Substitutions in an antibody against a GNAT acetyltransferase

The surface this antibody covered on a GNAT family acetyltransferase from Actinomadura madurae comprised several strands, an acidic turn and one side of a helix. All structures and binding outcomes here were computed, and none was measured.

Target sequence: MSPASPHFCFVADADGGPVGFVTGMVGPIGLFENRAGRIEDLFVLPAHRRRGLATELVDAAVAELGRRGVVVYNVEVPHDWRAGLAFWRRRRHWKQDAVVFSRYD

Starting antibody Fv: VH: QVQLVQSGAEVKKPGSSVKVSCKASGGTSDNYILSWVRQAPGQGLEWMGRILVSKDLTNYAQKFQGRVTITADKSTSTAYMELSSLRSEDTAVYYCARQELSDKRVYELPMIVVWGQGTAVTVSS VL: DIQMTQSPSSLSASVGDRVTITCRASQSVHVFLSWYQQKPGKAPKLLIYAASTLQSGVPSRFSGSGSGTDFTLTITSLQPEDFATYYCQQYFTKVYTFGQGTKVEIK

Backbone model:
């Protein structure tokens, strides 16, 4: 039990082996102080895709963020990741809301 | 709280087999993984294999494939590891370790791992 | 089987020191890596799982980081009870593997 951790991880299991996971956090993200939630990583092994696991993982992460009292839910999707964009665009209640510009030094 | 109690120390001759037991008490589910791990004197931990008890599915480290057999008896809450064709380098302490799983396909990742006390196996002429 | 390589194999440190142990996997294990502590004559004790999640009852001076192939265990203020051997273990595949261990000794 780690009551101070802003992070969480959910795993999808097949026969005692991890086949996917989702991570996320609550914290001061943009204008929403400590009431914003973000889904950070979402991964499903290729052989286990198209079985609804990504949806189950996201649903678990959203439920956890809700339990933590967030008022906004964010995910950042790489602009050139077509499958990820398609996945998130199909989800109800999610809106493409902003563009992120990054600088790498 | 689950507790694991292993069978007692054994002295074996080369070429024979040993069967070590690991009995659980306090568990309420058959949805767990039971692993066997050994440690030769002065050496590191060496994972041997596991069984997913609810489905009777086993996986073995390549080094032990063909010599190790892991089984479980749900009615007695006891797992077994049998190692055949014993050699002196098989002299080690053998541990069982139990990892609880969730009944859900997707779950938050709390990991509960319980270890047995270890079973010394000595292989000598 | 996935190979796990720890560094260093041993180290000497004083009480109060910051200690760092690394573990490298031969292929990605994503976040599915655990750290164990073992004292002589005792069964191993789980410290950290999912690379960075501290097990209940483990002191906060222990922390883990990394994902993929490179992982680190850190003890921020070494205590007398922390002199032990530490192992990483991957559990991404159904054939688990331990690193060879790192012995932390009193200087």
């Amino acid at each position: 039990m780690s009551p101070a951790s802003p992070h969480f991880c959910f795993v999808a299991d097949a026969d005692g082996g991890p086949v996917g996971f989702v991570t996320g956090m609550v914290g001061p993200i943009g204008l929403f102080e400590n009431r914003a939630g973000r889904i950070e990583d979402l991964f499903v092994l290729p052989a286990h895709r198209r079985r609804g696991l990504a949806t189950e993982l996201v649903d678990a992460a959203v439920a956890e963020l809700g339990r933590r009292g967030v008022v906004v839910y964010n995910v950042e999707v790489p602009h050139d990741w077509r499958a990820g964009l398609a996945f998130w665009r199909r989800r109800r209640h999610w809106k493409q809301d902003a563009v992120v510009f990054s600088r790498y030094d | 709280q689950v507790q694991l109690v292993q069978s007692g120390a054994e002295v074996k001759k080369p070429g024979s087999s040993v069967k070590v037991s690991c009995k659980a008490s306090g568990g309420t589910s058959d949805n767990y993984i039971l692993s066997w791990v050994r440690q030769a004197p002065g050496q590191g931990l060496e994972w041997m294999g596991r069984i997913l008890v609810s489905k009777d599915l086993t996986n073995y480290a390549q080094k032990f494939q063909g010599r190790v057999t892991i089984t479980a008896d749900k009615s007695t809450s006891t797992a077994y590891m049998e190692l055949s064709s014993l050699r002196s380098e098989d002299t080690a302490v053998y541990y069982c370790a139990r990892q609880e799983l969730s009944d859900k396909r997707v779950y938050e990742l709390p990991m509960i791992v319980v270890w047995g006390q270890g079973t010394a196996v000595t292989v000598s002429s | 089987d996935i190979q796990m390589t720890q560094s260093p194999s041993s180290l000497s440190a004083s009480v109060g020191d910051r200690v760092t142990i690394t573990c490298r996997a031969s292929q990605s294990v994503h976040v599915f890596l655990s750290w164990y502590q073992q004292k002589p004559g005792k069964a191993p004790k789980l410290l950290i799982y999912a690379a960075s999640t501290l097990q209940s009852g483990v002191p906060s001076r222990f922390s883990g980081s990394g994902s993929g192939t490179d992982f680190t265990l850190t003890i921020t203020s070494l205590q007398p009870e922390d002199f032990a051997t530490y192992y990483c273990q991957q559990y991404f595949t159904k054939v688990y593997t331990f690193g060879q261990g790192t012995k932390v000794e009193i200087k």

The prefixes H: and L: mark heavy- and light-chain residues, numbered sequentially along each chain; target residues have no prefix. At the start, CDR-H3 paired with the target strand from C9 to D13, CDR-H2 met the turn at D15, and CDR-L1 lay against F21. Each trial was compared with the parent, the best design up to that point.

Trial 1 made H:L109->G + L:S52->K. H:L109 had hydrogen-bonded to C9, backbone to backbone, and packed on V11, while L:S52 had no steady contact. The pair was predicted to be helpful and was carried forward. Glycine kept only the backbone bond, and L:K94 lost touch with D15, but the new lysine lay against H7 and formed a salt bridge with E40. That charge pairing may have outweighed the losses, though neither substitution was tested alone.

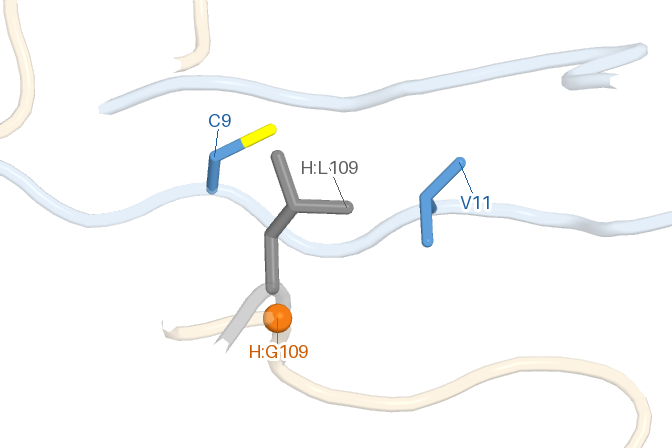
H:L109->G beside C9 and V11, with the old side chain gray, the new one orange and target residues blue. Each close-up shows one of several predicted models, with close polar atoms joined by dashes; a bond that most other predictions lack is treated as absent in the text.

Trial 2 combined H:V106->L + L:F32->L + L:K94->F. H:V106 had touched A12, E56 and L57; L:F32 had covered V11, P18 and F21; and L:K94 had rested on G17. The prediction was that this set was harmful. H:L106 kept the same partners and L:F94 added G16, but L:L32 no longer reached V11, and H:R105 lost its backbone bond to D13 and its packing on L53. Extra bulk at H:106 may have displaced its neighbor.

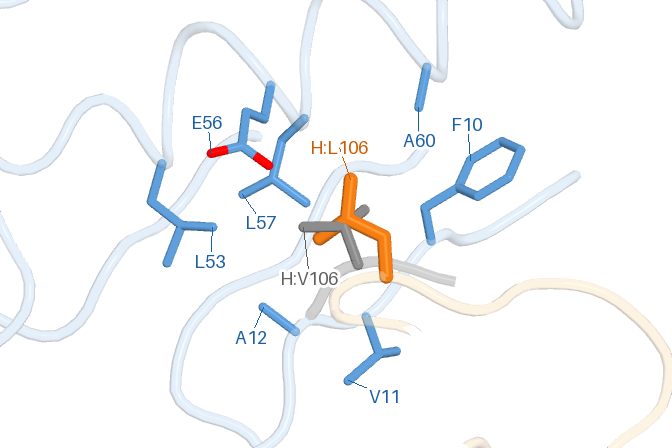
H:V106->L among F10, V11, A12, L53, E56, L57 and A60.

In trial 3, H:R50->T + L:K94->N replaced an arginine hydrogen-bonded to the backbone of D15 and G16, along with the lysine on G17. This was predicted to be very harmful. The model could not place the antibody reliably, so new contacts were unknown. Both replacements were shorter and uncharged, and probably left the acidic turn poorly held.

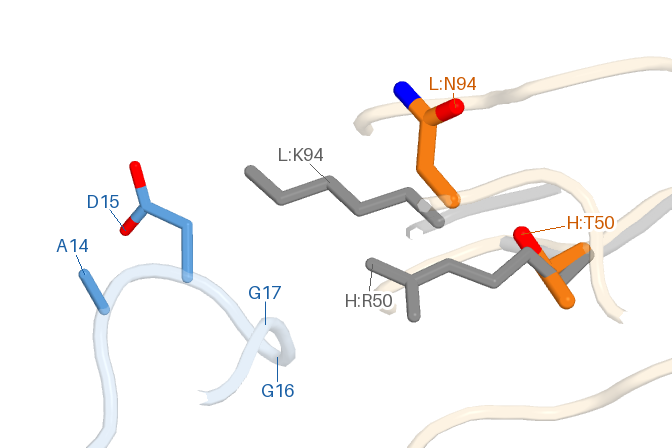
L:K94->N + H:R50->T laid onto the parent's pose, near A14, D15, G16 and G17.

Trial 4 introduced H:Y107->G + L:V31->L + L:F32->P. The tyrosine had bonded to the V11 backbone and packed on V11 and D13, L:V31 had touched F21 and T23, and L:F32 had covered V11, P18 and F21. Together the substitutions were predicted to be harmful. The backbone bond survived, L:L31 and L:K52 reached D41, and H:R50 settled against G16. However, both aromatic rings had gone from V11, a loss those gains apparently could not offset.

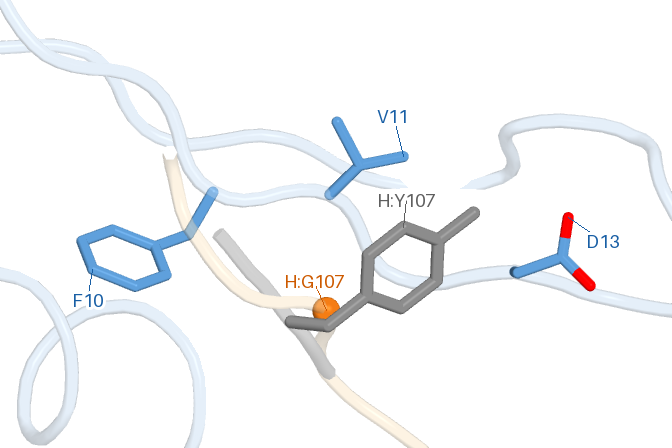
H:Y107->G beside F10, V11 and D13.

Trial 5 changed the same tyrosine over V11 and D13 on its own, as H:Y107->E. The model predicted a strongly harmful effect and gave no dependable binding position. Glutamate would remove the ring from V11 and bring negative charge toward D13, a plausible double penalty.

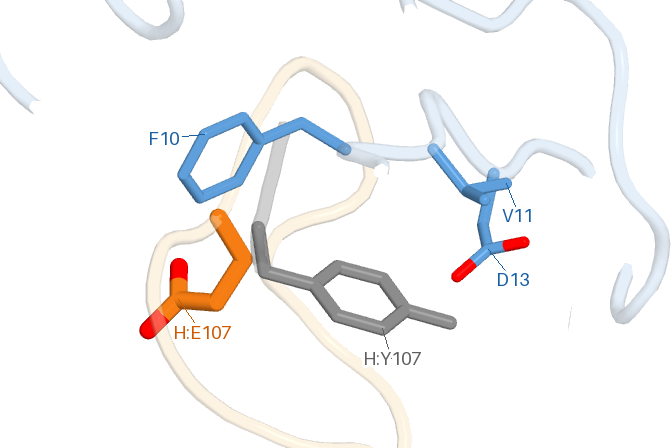
H:Y107->E with F10, V11 and D13.

Trial 6, H:M111->R, altered a CDR-H3 residue with no lasting target contact. It was predicted to be helpful and joined the parent. The arginine made no steady contact either, so the contacts did not explain the gain. An effect on loop shape or a longer-range attraction to the acidic surface was possible.

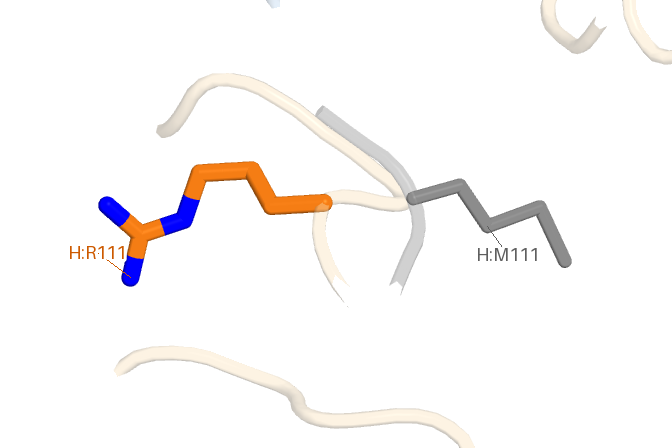
H:M111->R with the old binder laid onto the new pose and no target residue close enough to draw.

In trial 7, L:T53->I replaced a threonine resting on H7. Predicted to be harmless but no improvement, it was not kept. Isoleucine extended the packing to F8 and C9, while L:L54 lost its backbone hydrogen bond to S5, and the effects may have cancelled.

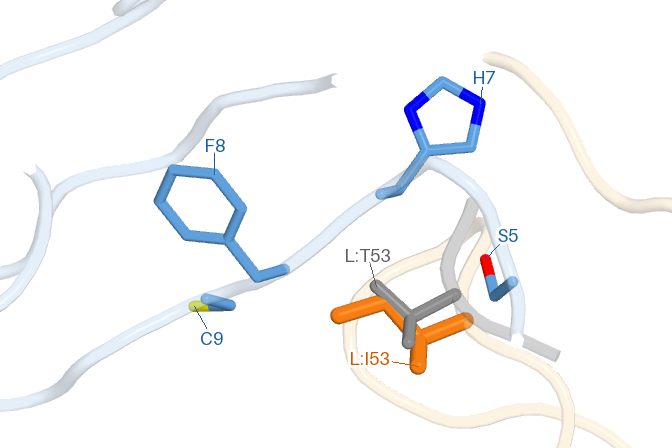
L:T53->I near S5, H7, F8 and C9.

Trial 8 tested H:E108->L + H:G109->L + L:T53->I. H:E108 had packed on F10 close to the like-charged E64, H:G109 had offered only its backbone bond to C9, and L:T53 had touched H7. The predicted effect was neutral, and the parent stayed. H:L108 kept F10 without the repulsion, H:L109 packed on C9 and V11, and L:I53 again added F8 and C9. Loss of the S5 bond and of L:A50's contact with C9 perhaps balanced these gains.

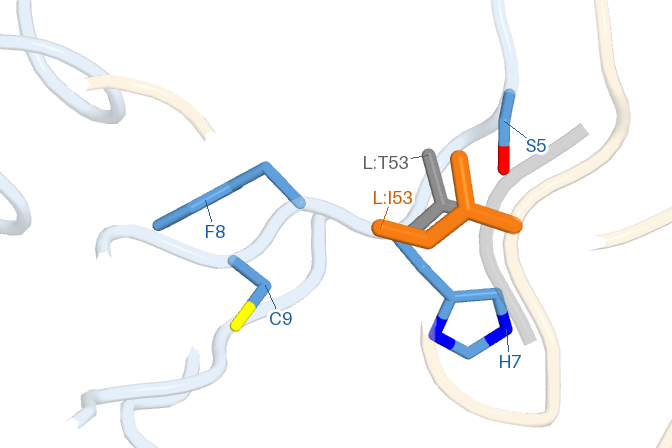
L:T53->I with S5, H7, F8 and C9 in trial 8.

Trial 9 made H:E108->L + L:T53->I, changing the residues on F10 and H7. This too was predicted to be harmless, with no gain to carry forward. Both new side chains packed as in trial 8, and the S5 bond again disappeared. Comparing trials 7 to 9 suggested that neither heavy-chain leucine mattered much alongside L:I53.

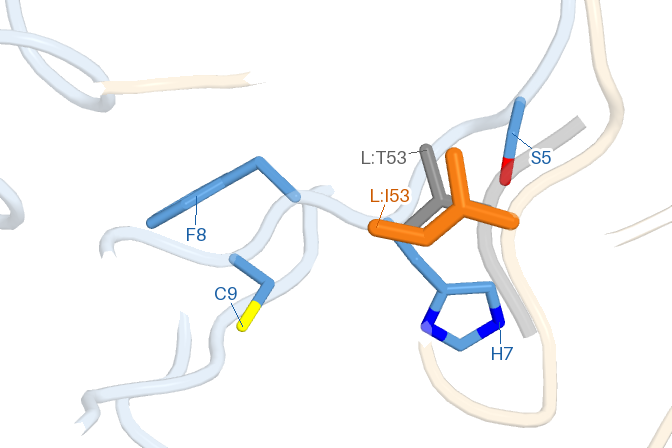
L:T53->I with S5, H7, F8 and C9 in trial 9.

Trial 10 brought together H:Q99->R + H:E108->L + H:G109->L. The glutamine had no steady contact, the glutamate lay on F10 near E64, and the glycine bonded to C9. The combination was predicted to be helpful and became the parent. H:L108 packed on F10 and the restored H:L109 on C9 and V11, this time with the S5 bond and L:A50's contact intact. H:R99 made no lasting contact. Its charge, the leucines' packing or both could have contributed.

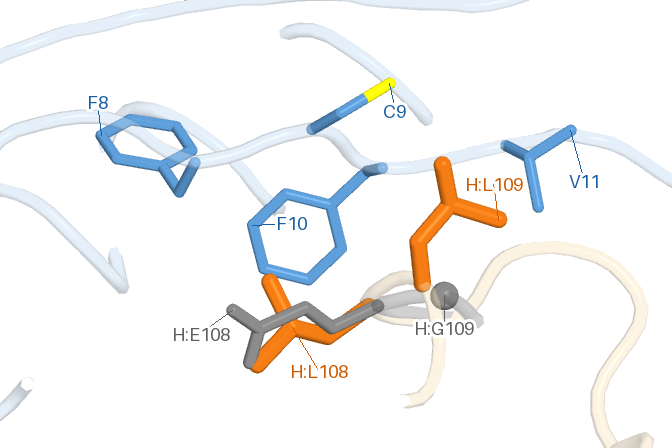
H:E108->L + H:G109->L beside F8, C9, F10 and V11.

Trial 11 made H:L34->I, at a CDR-H1 position with no steady hold on the target. The model predicted it to be harmless, without benefit, and it was left out. The isoleucine also stayed off the target, although H:I33 gained contact with G16. So conservative a swap probably disturbed little.

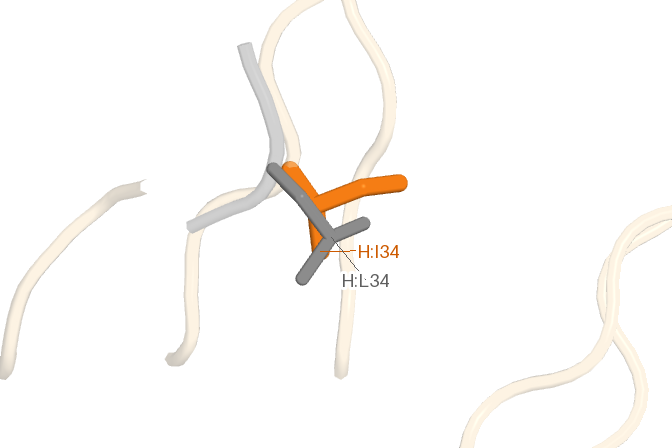
H:L34->I, with no target residue near enough to draw.

In trial 12, L:A50->W replaced a small side chain against C9. The prediction marked it as harmful. Tryptophan touched H7, F8, C9 and T23, so broader contact did not mean a better fit. The ring may have crowded a space suited to a methyl group.

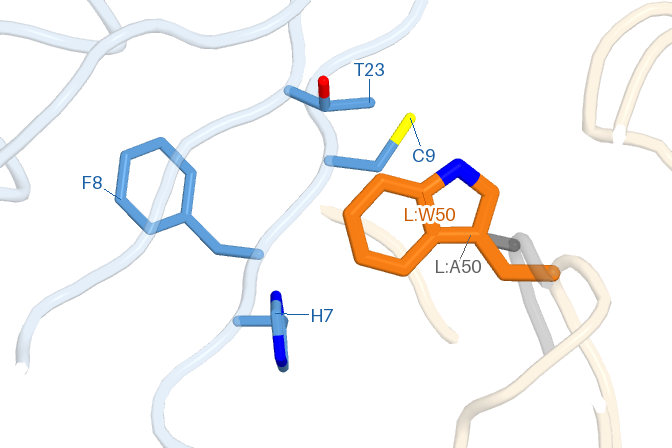
L:A50->W among H7, F8, C9 and T23.

Trial 13 combined H:L57->F + H:R111->I + L:A50->G. The leucine had packed on D15 and the alanine on C9, while the arginine had no steady partner. These were predicted to be severely harmful together. H:F57 stayed on D15 and H:I33 gained G16, but L:G50 lost C9 and H:I111 remained out of contact. Removing the arginine favored in trial 6 may have contributed, since the contact changes seemed too modest to explain the drop.

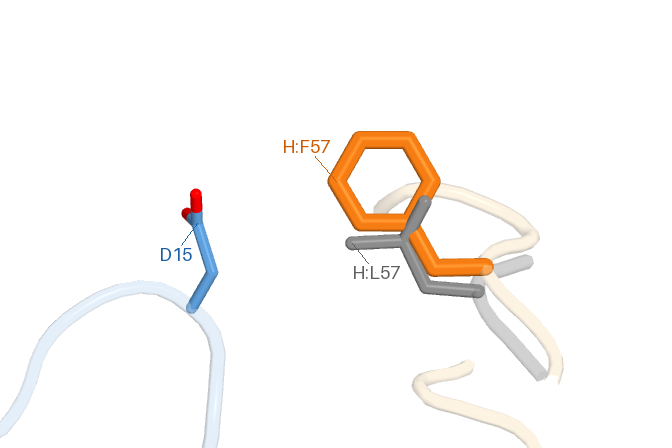
H:L57->F beside D15.

Trial 14 made H:L52->I + H:L101->F + L:A50->N. H:L52 had packed on D15, H:L101 had grazed D13 and G16, and L:A50 had touched C9. A harmful effect was predicted. H:F101 remained marginal and L:N50 kept C9, but H:I52 only brushed D15 and G16, and H:R50 lost its bond to the D15 backbone. A looser grip on the turn was a likely cause.

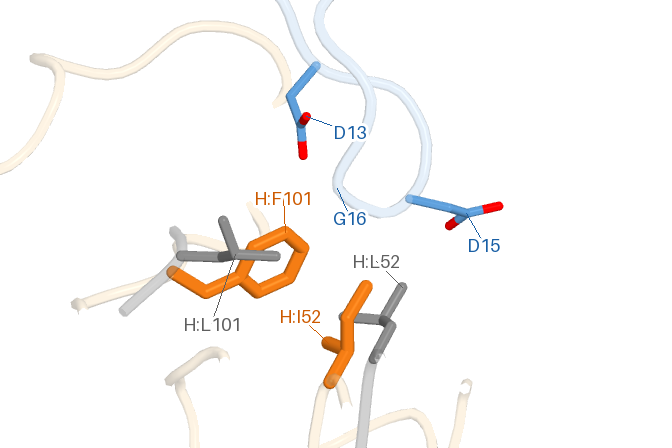
H:L52->I + H:L101->F near D13, D15 and G16.

Trial 15 introduced H:L101->F + H:Y107->E + L:V31->W. The leucine had skimmed D13 and G16, the tyrosine had covered V11 and D13, and the valine had touched F21 and T23. The set was predicted to be very harmful. H:F101 lost contact, L:W31 found no new partner, and L:A50 left C9. H:E107 kept the backbone bond to V11 but lost the packing and sat near the like-charged D13. Given trial 5, glutamate was the main suspect.

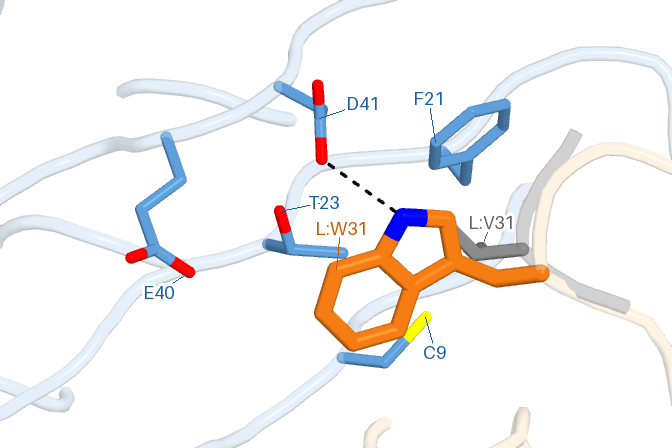
L:V31->W near C9, F21, T23, E40 and D41.

The best design came from trial 10 and was predicted to bind far better than the start, with a confidently modelled interface. Its net substitutions were H:Q99->R + H:E108->L + H:M111->R + L:S52->K.

Final design: VH: QVQLVQSGAEVKKPGSSVKVSCKASGGTSDNYILSWVRQAPGQGLEWMGRILVSKDLTNYAQKFQGRVTITADKSTSTAYMELSSLRSEDTAVYYCARRELSDKRVYLLPRIVVWGQGTAVTVSS VL: DIQMTQSPSSLSASVGDRVTITCRASQSVHVFLSWYQQKPGKAPKLLIYAAKTLQSGVPSRFSGSGSGTDFTLTITSLQPEDFATYYCQQYFTKVYTFGQGTKVEIK

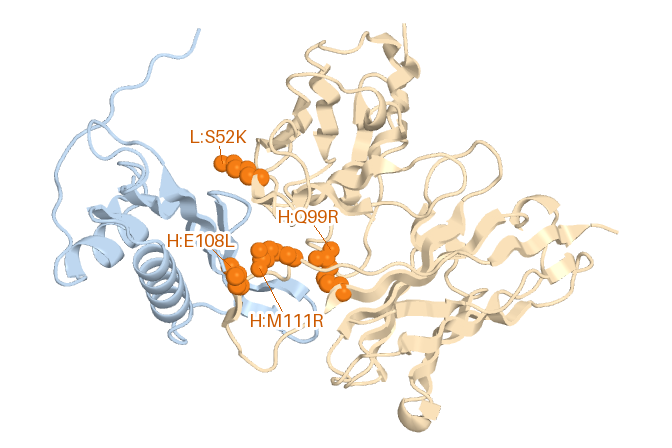
The whole final complex, with the target pale blue, the binder pale orange and side chains that differ from the start as orange spheres.

Overall, the predictions favored a CDR-H3 whose backbone paired with C9, V11 and D13, with a compact valine at H:106, an aromatic ring at H:107 and tolerance for leucines at H:108 and H:109. They favored keeping L:F32 over V11, P18 and F21, H:L52 and H:L57 against D15, and a small alanine at L:50. The best design held the acidic regions with positive side chains: H:R50 and H:K55 at the D15 turn, H:R105 at E56 and L:K52 at E40. It also carried arginines without steady contacts at H:99 and H:111, though only the latter was tested alone. The predictions argued against negative charge near D13, bulk against C9, stripping aromatic cover from V11 and loosening the hydrogen bonds to the turn.